Scientist: Which part of the target does this antibody Fv cover?

Colleague: The target is the putative HTH-type transcriptional regulator YdcR from Variovorax sp. PBL-H6, possibly one domain of it. The site joins two helical stretches, a loop and a short strand. It is rich in arginine, with a few acids and small polar residues between. Both the structures and the verdicts on binding here are computed, not measured.

Scientist: These are the sequences, with each chain numbered straight through from its first residue.
Target: MPLGSAFPSPLPRATLAGYKAAAMDAVRECFSRATRASSPEGGYFLWLQLPRSVDALALHRLALACNITLAPGQIFSTDRCFTHCVRINFGDGADPRFASALRTVGELVTQLSTN
Starting VH and VL: VH: DVQLQESGPSLVKPSQTLSLTCSVTGDSVSLYQWSWIRKFPGNRLEYMGFVDRSGNSDYNPSLKSRISITRDTSKNQYYLDLNSVTTEDTATYYCANGNFGYWGQGTLVTVSA VL: DIVLTQSPATLSVTPGNSVSLSCRASQSVDDDLHWYQQKSHESPRLLIKYASVLVSGIPSRFSGSGSGTDFTLSINSVETEDFGMYFCQQDHSILVTFGGGTKLEIK

Folding the sequences together gives this model.
């Protein structure tokens, strides 16, 4: 499941709002309590700030073993500002694997967390 | 479908510990986050805190010194302990999932001498 | 803490008329604002999530709008089963808070 895709699909505004809501539900339900989510640009992406104990590249490697592709924060900056962040494309929210993929990533975040 | 049911005493004396159980059916308690919310007389709702998927808890700062939320995955239950109660803790107590899409029926707990 | 202020505290309406309920946040919550209905002797029921997304199974006469600090729940053509309490709730911050509620009652 390509949660880290950079290629947004054009969608009706109401459909996109529904996909965002489903993504936020999965994050609120399944991710560690220290996780924060934002959509600072609006549109097709969530930015997740994971617990500081979670390295986004390590998370990405574990997710790949589950056939889930992420966009770890390290690919957005070389100065290590985003090493505990991931970007999620929710534009494919109609894919039935989307919610379960986010749940799996939330489990991996919990496994990587020290507290 | 997920269902939640509160159980515990309906009457607790001041200075005692209020202890409630939420029984979860329809899915495993280990897969999600779970919350406690209470409604005071006068219809005001207060979020109390949650237990997350790793068993870690976070609480409303107003309660942090006297609240504990825990779970038992083998019984598919999670719990509320509120220490040192006063009459101000009289409320209807609800268990709910992390997104508040599923709620228990609520149980009224009266704190009275 | 993010304070949610609901107004009016009580709203009396004749069935068939439309109403709007207000929720104002003390600071921006983006669209992390949700609406609940609670009838007497029932648990709260989620109506609208993320400001404007209608929950499956909720009648289409309910709608939500707003972002940031100002939010509105609208009910077109109120029915007798709609009377009860309405709450807004935010989870933008780690500390979840609820509004003080609006009582919708028959005029």
């Amino acid at each position: 499941m390509p949660l880290g895709s950079a290629f947004p699909s054009p969608l009706p505004r109401a459909t996109l709002a529904g996909y965002k809501a489903a993504a936020m539900d999965a994050v609120r339900e399944c991710f560690s309590r220290a996780t924060r989510a934002s959509s600072p640009e609006g549109g097709y992406f969530l930015w997740l700030q994971l617990p500081r104990s979670v390295d986004a590249l390590a998370l990405h490697r574990l997710a790949l073993a589950c056939n889930i592709t992420l966009a770890p924060g390290q690919i957005f900056s070389t100065d290590r500002c985003f090493t505990h962040c991931v970007r999620i494309n929710f534009g494919d929210g109609a894919d039935p694997r989307f919610a379960s993929a986010l749940r799996t990533v939330g489990e991996l975040v919990t496994q990587l967390s020290t507290n | 479908d997920v269902q939640l049911q509160e159980s515990g005493p309906s009457l607790v004396k001041p200075s005692q510990t209020l202890s409630l159980t939420c029984s979860v059916t329809g899915d495993s308690v280990s897969l999600y986050q779970w919350s406690w919310i209470r409604k005071f007389p006068g219809n005001r709702l207060e979020y109390m805190g949650f237990v997350d998927r790793s068993g870690n808890s976070d609480y409303n700062p107003s309660l942090k010194s006297r609240i504990s939320i825990t779970r038992d995955t083998s019984k598919n239950q999670y719990y509320l302990d509120l220490n040192s109660v006063t009459t101000e803790d009289t409320a209807t107590y609800y268990c709910a999932n992390g997104n508040f899409g599923y709620w228990g029926q609520g149980t009224l707990v009266t704190v009275s001498a | 803490d993010i304070v949610l202020t609901q107004s009016p505290a009580t709203l009396s309406v004749t069935p068939g008329n439309s109403v709007s309920l207000s929720c104002r946040a003390s600071q921006s919550v983006d669209d992390d604002l949700h609406w609940y209905q609670q009838k007497s002797h029932e648990s709260p029921r989620l109506l609208i999530k993320y400001a404007s997304v209608l929950v499956s199974g909720i009648p289409s006469r309910f709608s939500g709008s707003g972002s940031g600090t100002d939010f509105t729940l609208s009910i077109n053509s109120v029915e007798t089963e709609d009377f009860g309490m309405y709450f807004c709730q935010q989870d933008h911050s780690i500390l979840v808070t609820f509004g003080g509620g609006t009582k919708l009652e028959i005029k």

Scientist: The first mutant combines VH R53K in CDR-H2, VL V53I in CDR-L2 and VL I94Q in CDR-L3. The starting design has no reliable modelled pose, so I can't say what the old residues touch. Classify the effect on interface affinity: enhancing, neutral or detrimental?

Colleague: Detrimental, by prediction, so the start remains the baseline. The mutant has no dependable pose either, so contacts can't explain the drop or divide the blame.

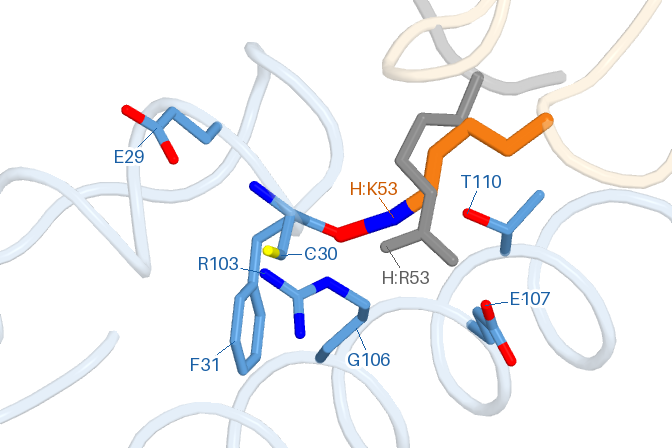
Close-up of VH R53K, old side chain gray and new one orange, with target residues E29, C30, F31, R103, G106, E107 and T110 in blue. Dashes in these pictures mark polar contacts in a single prediction; a bond that most other predictions lack is treated as absent in the text.

Scientist: Next, VH Q33D in CDR-H1 with VL D31N in CDR-L1. Again there are no trusted contacts beforehand. Would you keep this mutant or drop it?

Colleague: Keep it; predicted binding improves greatly, and this is the new baseline. A credible pose now appears. The VH D33 side chain hydrogen-bonds to the backbone of target R33 and packs against target S32, while VL N31 makes no lasting contact. A short acid plausibly suits this arginine-rich surface, but the two substitutions aren't separated.

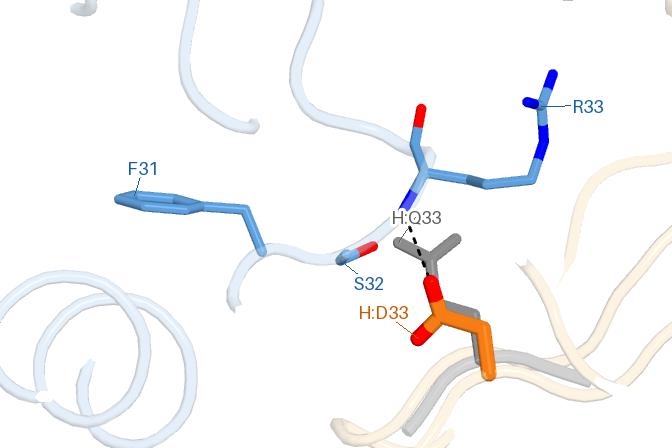
Close-up of VH Q33D, the old binder laid onto the new pose, with target residues F31, S32 and R33.

Scientist: Now VH S54G and N56R, both in CDR-H2, plus VL D91P in CDR-L3. VH S54 hydrogen-bonds to the backbone of target T110 and packs on S113, and VH N56 only grazes S113 and N115. VL D91 forms a salt bridge with target R28 and a backbone hydrogen bond to R36. Rate it: helps, hurts or neutral?

Colleague: Helps, the model predicts, so it becomes the baseline. VH G54 keeps only light contact with target T110 and T114, but VH R56 packs on S113 and hydrogen-bonds to its backbone. VL P91 gives up the salt bridge, yet packs on target R28 and makes backbone hydrogen bonds to R33 and R36. The longer R56 side chain may offset what S54 loses, though the credit is shared.

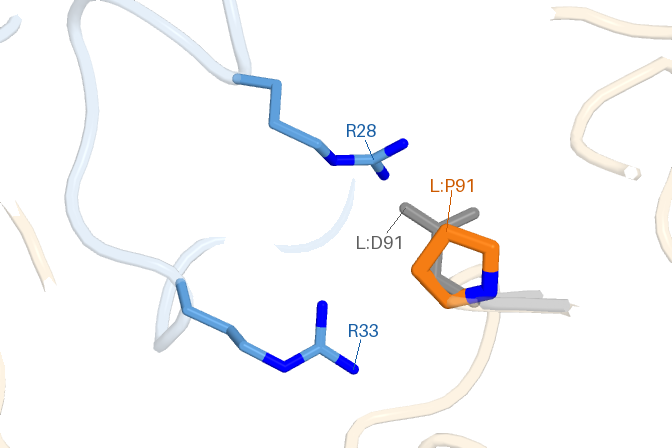
Close-up of VL D91P with target residues R28 and R33.

Scientist: VH F50T in CDR-H2 comes with VL D30W in CDR-L1. VH F50 packs on target R33, and VL D30 forms a salt bridge with target K20. Up, down or flat?

Colleague: Down, and by a large predicted margin; the baseline stands. The modelled pose is lost. Threonine lacks phenylalanine's broad ring and tryptophan lacks aspartate's charge, so either change could contribute.

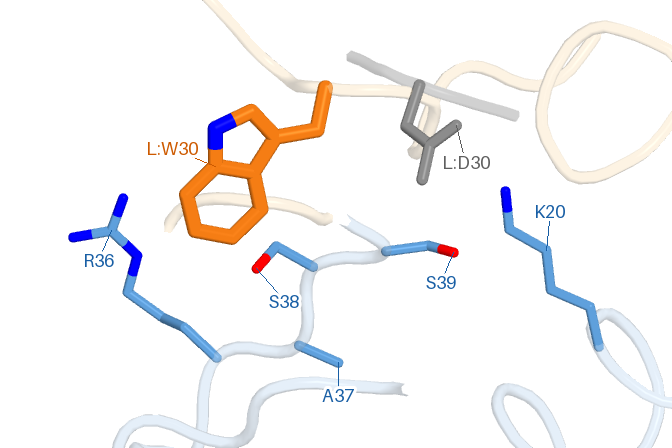
Close-up of VL D30W with target residues K20, R36, A37, S38 and S39.

Scientist: VH R53Y stands alone. The R53 side chain hydrogen-bonds to the backbone of target E29, C30 and F31, and packs on F31 and S32. Gain, loss or neutral with respect to binding?

Colleague: A large predicted loss, so the baseline is unchanged. No trustworthy pose survives. Tyrosine has neither arginine's positive charge nor its capacity for several hydrogen bonds, which probably matters here.

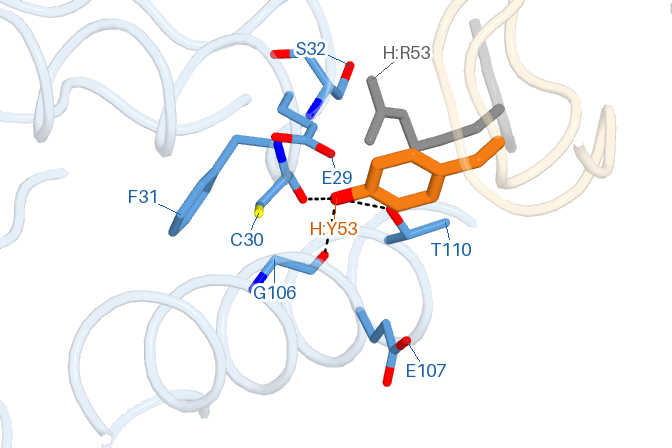
Close-up of VH R53Y with target residues E29, C30, F31, S32, G106, E107 and T110.

Scientist: VH G98Q is in CDR-H3, where G98 has no lasting target contact. Is its effect enhancing, neutral or detrimental?

Colleague: Enhancing, by prediction, and it joins the baseline. VH Q98 lightly touches target R28 and E29. A longer polar side chain can reach this charged patch, though such slight contact only partly accounts for the gain.

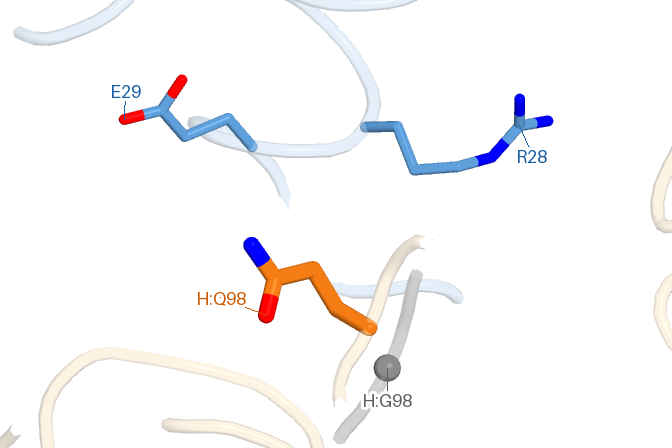
Close-up of VH G98Q with target residues R28 and E29.

Scientist: The next mutant has VH Y32F in CDR-H1, VH D52G in CDR-H2 and VL N31E in CDR-L1. VH Y32 grazes target E29, VH D52 hydrogen-bonds to and packs on target S32, and VL N31 packs on target K20. Keep or drop?

Colleague: Drop it; predicted binding suffers badly, and the baseline holds. The pose falls apart. Glycine has no side chain to replace D52's contacts with S32, a likely factor, but the three substitutions can't be told apart.

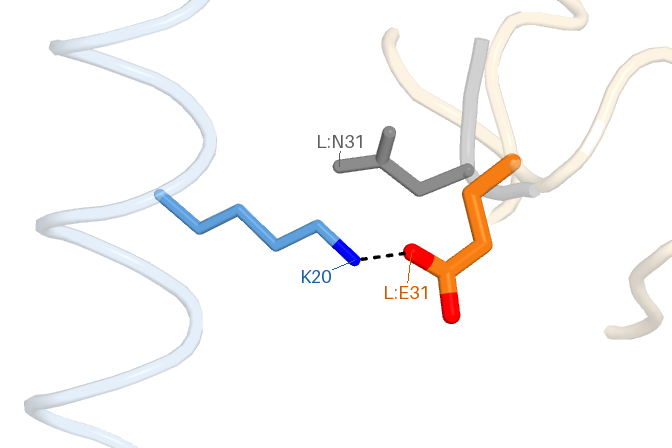
Close-up of VL N31E with target residue K20.

Scientist: Three VL substitutions now: D30S in CDR-L1, with P91D and H92K in CDR-L3. VL D30 pairs with target K20. VL P91 packs on target R28 and makes backbone hydrogen bonds to R33 and R36. VL H92 makes one to R36 and packs on S38. Helps, hurts or neutral?

Colleague: Hurts, and the predicted drop is large; the baseline stays. VL D91 forms a salt bridge with target R28 but loses the bond to R33. VL K92 keeps its bond to R36 without the packing on S38. VL S30 has no lasting contact, and VL N31 also lets go of K20. Losing the negative charge opposite K20 is a plausible cause, among others.

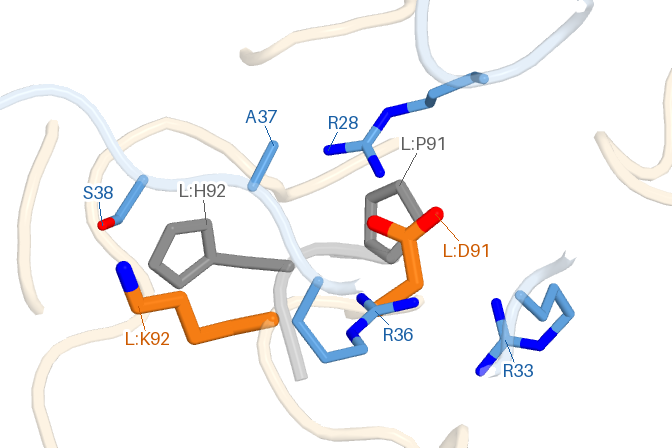
Close-up of VL P91D and H92K with target residues R28, R33, R36, A37 and S38.

Scientist: VL D30K tests that CDR-L1 position by itself, replacing the residue that pairs with target K20. Up, down or flat?

Colleague: Down, with a large predicted fall, so the baseline remains. VL K30 merely brushes target S38 and S39, and VL N31 no longer packs on K20. Two lysines carry like charges, so repulsion is the likely reason.

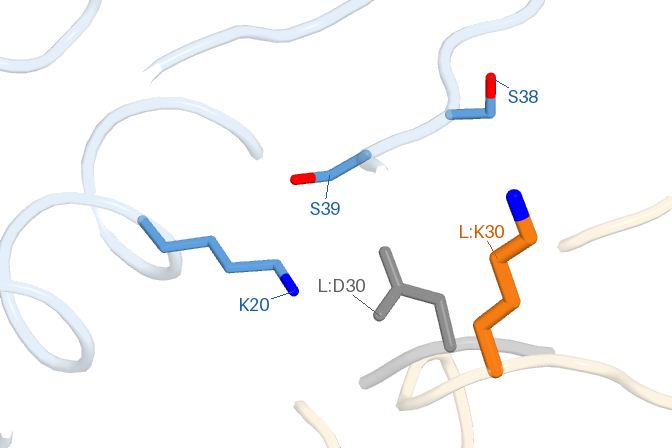
Close-up of VL D30K with target residues K20, S38 and S39.

Scientist: This mutant returns three positions to their starting residues: VH D33Q, VH R56N and VL P91D. VH D33 packs on target S32 and bonds to the backbone of R33, VH R56 packs on S113, and VL P91 contacts R28, R33 and R36. Gain, loss or neutral?

Colleague: A large predicted loss; the baseline is kept. VH Q33 finds new hydrogen bonds along target R28, E29 and F31, and VL D91 forms a salt bridge with R28. VH N56 just touches T114, while the unchanged VH D52 loses S32. Local contacts don't clearly explain the result, since some are richer than before.

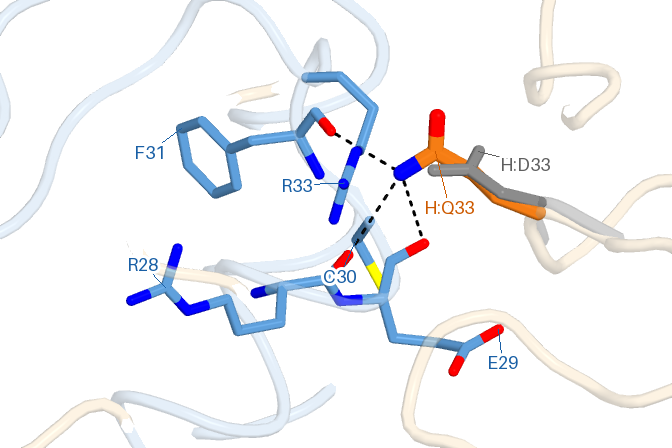
Close-up of VH D33Q, the old binder laid onto the new pose, with target residues R28, E29, C30, F31 and R33.

Scientist: VH R56N and VL P91D return, now with VL H92N. The old contacts are the same: VH R56 on target S113, VL P91 on R28, R33 and R36, and VL H92 on R36 and S38. Enhancing, neutral or detrimental?

Colleague: Strongly detrimental, by prediction, and the baseline doesn't move. VH N56 barely reaches target S113. VL D91 gains the R28 salt bridge but loses R33, and VL N92 keeps R36 but not S38. VL D30 and N31 both lose K20. Asparagine is shorter than arginine, which may weaken the VH edge, but the blame is shared.

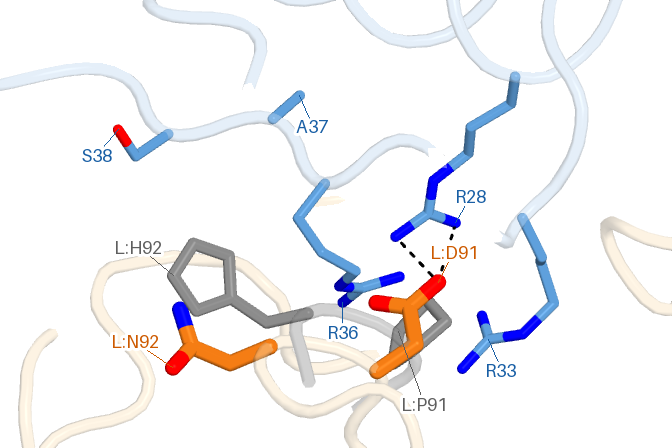
Close-up of VL P91D and H92N with target residues R28, R33, R36, A37 and S38.

Scientist: VH Q98D is a single substitution in CDR-H3, where Q98 lightly touches target R28 and E29. Keep or drop?

Colleague: Drop it; predicted binding weakens, and the baseline stands. VH D98 actually packs on target R33 and forms a salt bridge with it, so the contacts don't explain the decline.

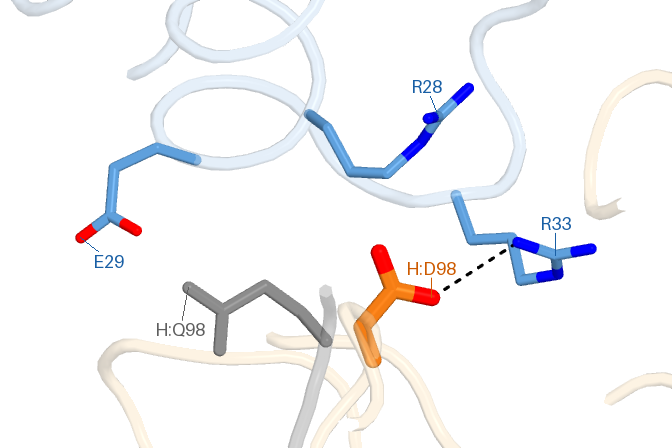
Close-up of VH Q98D with target residues R28, E29 and R33.

Scientist: VL Y50R in CDR-L2 is paired with VL L95N in CDR-L3. VL Y50 packs on target A21, M24 and D25 and hydrogen-bonds with D25 and R28. VL L95 grazes R33. Helps, hurts or neutral?

Colleague: Hurts, severely by prediction, so the baseline is retained. The pose can't be trusted any more. Arginine lacks tyrosine's ring and brings positive charge towards target R28, a likely problem, although L95N may contribute.

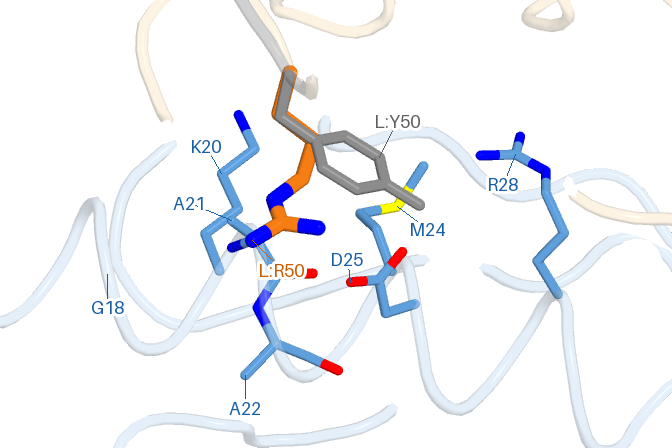
Close-up of VL Y50R, the variant laid onto the earlier design's pose, with target residues G18, K20, A21, A22, M24, D25 and R28.

Scientist: VH D52S in CDR-H2 joins VL I94D in CDR-L3. VH D52 hydrogen-bonds to and packs on target S32, and VL I94 makes a backbone hydrogen bond to R33. Up, down or flat?

Colleague: Down, by a large predicted margin; the baseline persists. VH S52 only skims target S32. VL D94 keeps the bond to R33 and adds a salt bridge with R36, but VL P91 and H92 lose their backbone bonds to R36. Serine's smaller, uncharged side chain may hold S32 less well, though the pair isn't separated.

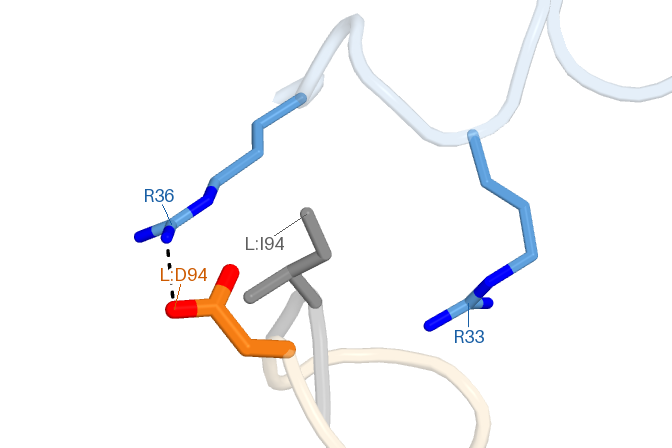
Close-up of VL I94D with target residues R33 and R36.

Scientist: VH R53T in CDR-H2 comes with VL L95D in CDR-L3. VH R53 bonds to the backbone of target E29, C30 and F31 and packs on F31, while VL L95 grazes R33. Gain, loss or neutral?

Colleague: A large predicted loss, leaving the baseline as it was. No reliable pose remains. Threonine is probably too short and uncharged to replace R53, but L95D could share the blame.

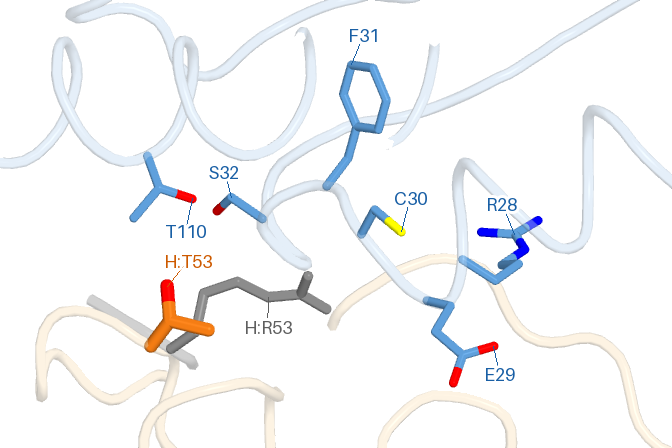
Close-up of VH R53T with target residues R28, E29, C30, F31, S32 and T110.

Scientist: So which design ends up best?

Colleague: The one carrying VH Q33D, S54G, N56R and G98Q with VL D31N and D91P. It is predicted to bind far better than the start, with a confident modelled interface.
Final VH and VL: VH: DVQLQESGPSLVKPSQTLSLTCSVTGDSVSLYDWSWIRKFPGNRLEYMGFVDRGGRSDYNPSLKSRISITRDTSKNQYYLDLNSVTTEDTATYYCANQNFGYWGQGTLVTVSA VL: DIVLTQSPATLSVTPGNSVSLSCRASQSVDNDLHWYQQKSHESPRLLIKYASVLVSGIPSRFSGSGSGTDFTLSINSVETEDFGMYFCQQPHSILVTFGGGTKLEIK

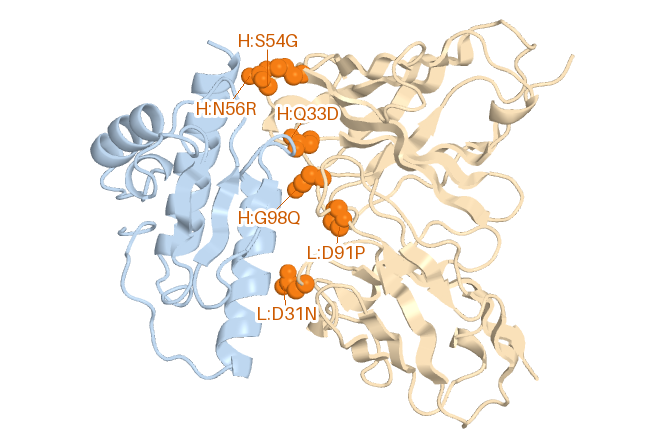
The whole final complex, target pale blue and binder pale orange, with the side chains that differ from the start as orange spheres.

Scientist: What does this target want from a binder?

Colleague: On the VH side, the predictions favor arginine at 53, where lysine, tyrosine and threonine all do worse, though only tyrosine is tested alone. They also favor short acids at 33 and 52 by target S32 and R33, an aromatic at 50 against R33, and a long arginine at 56 by S113. Those four rest on combined substitutions. At VH 98, glutamine beats both glycine and aspartate in single changes.

On the VL side, they favor an acid at 30 facing target K20, with lysine there clearly disfavored. Tyrosine at 50 suits the pocket of contacts around A21, M24, D25 and R28, and proline at 91 fits beside R28, though neither is isolated. The main thing to avoid is chasing salt bridges for their own sake: new ones to R28, R33 or R36 appear in mutants predicted to be worse.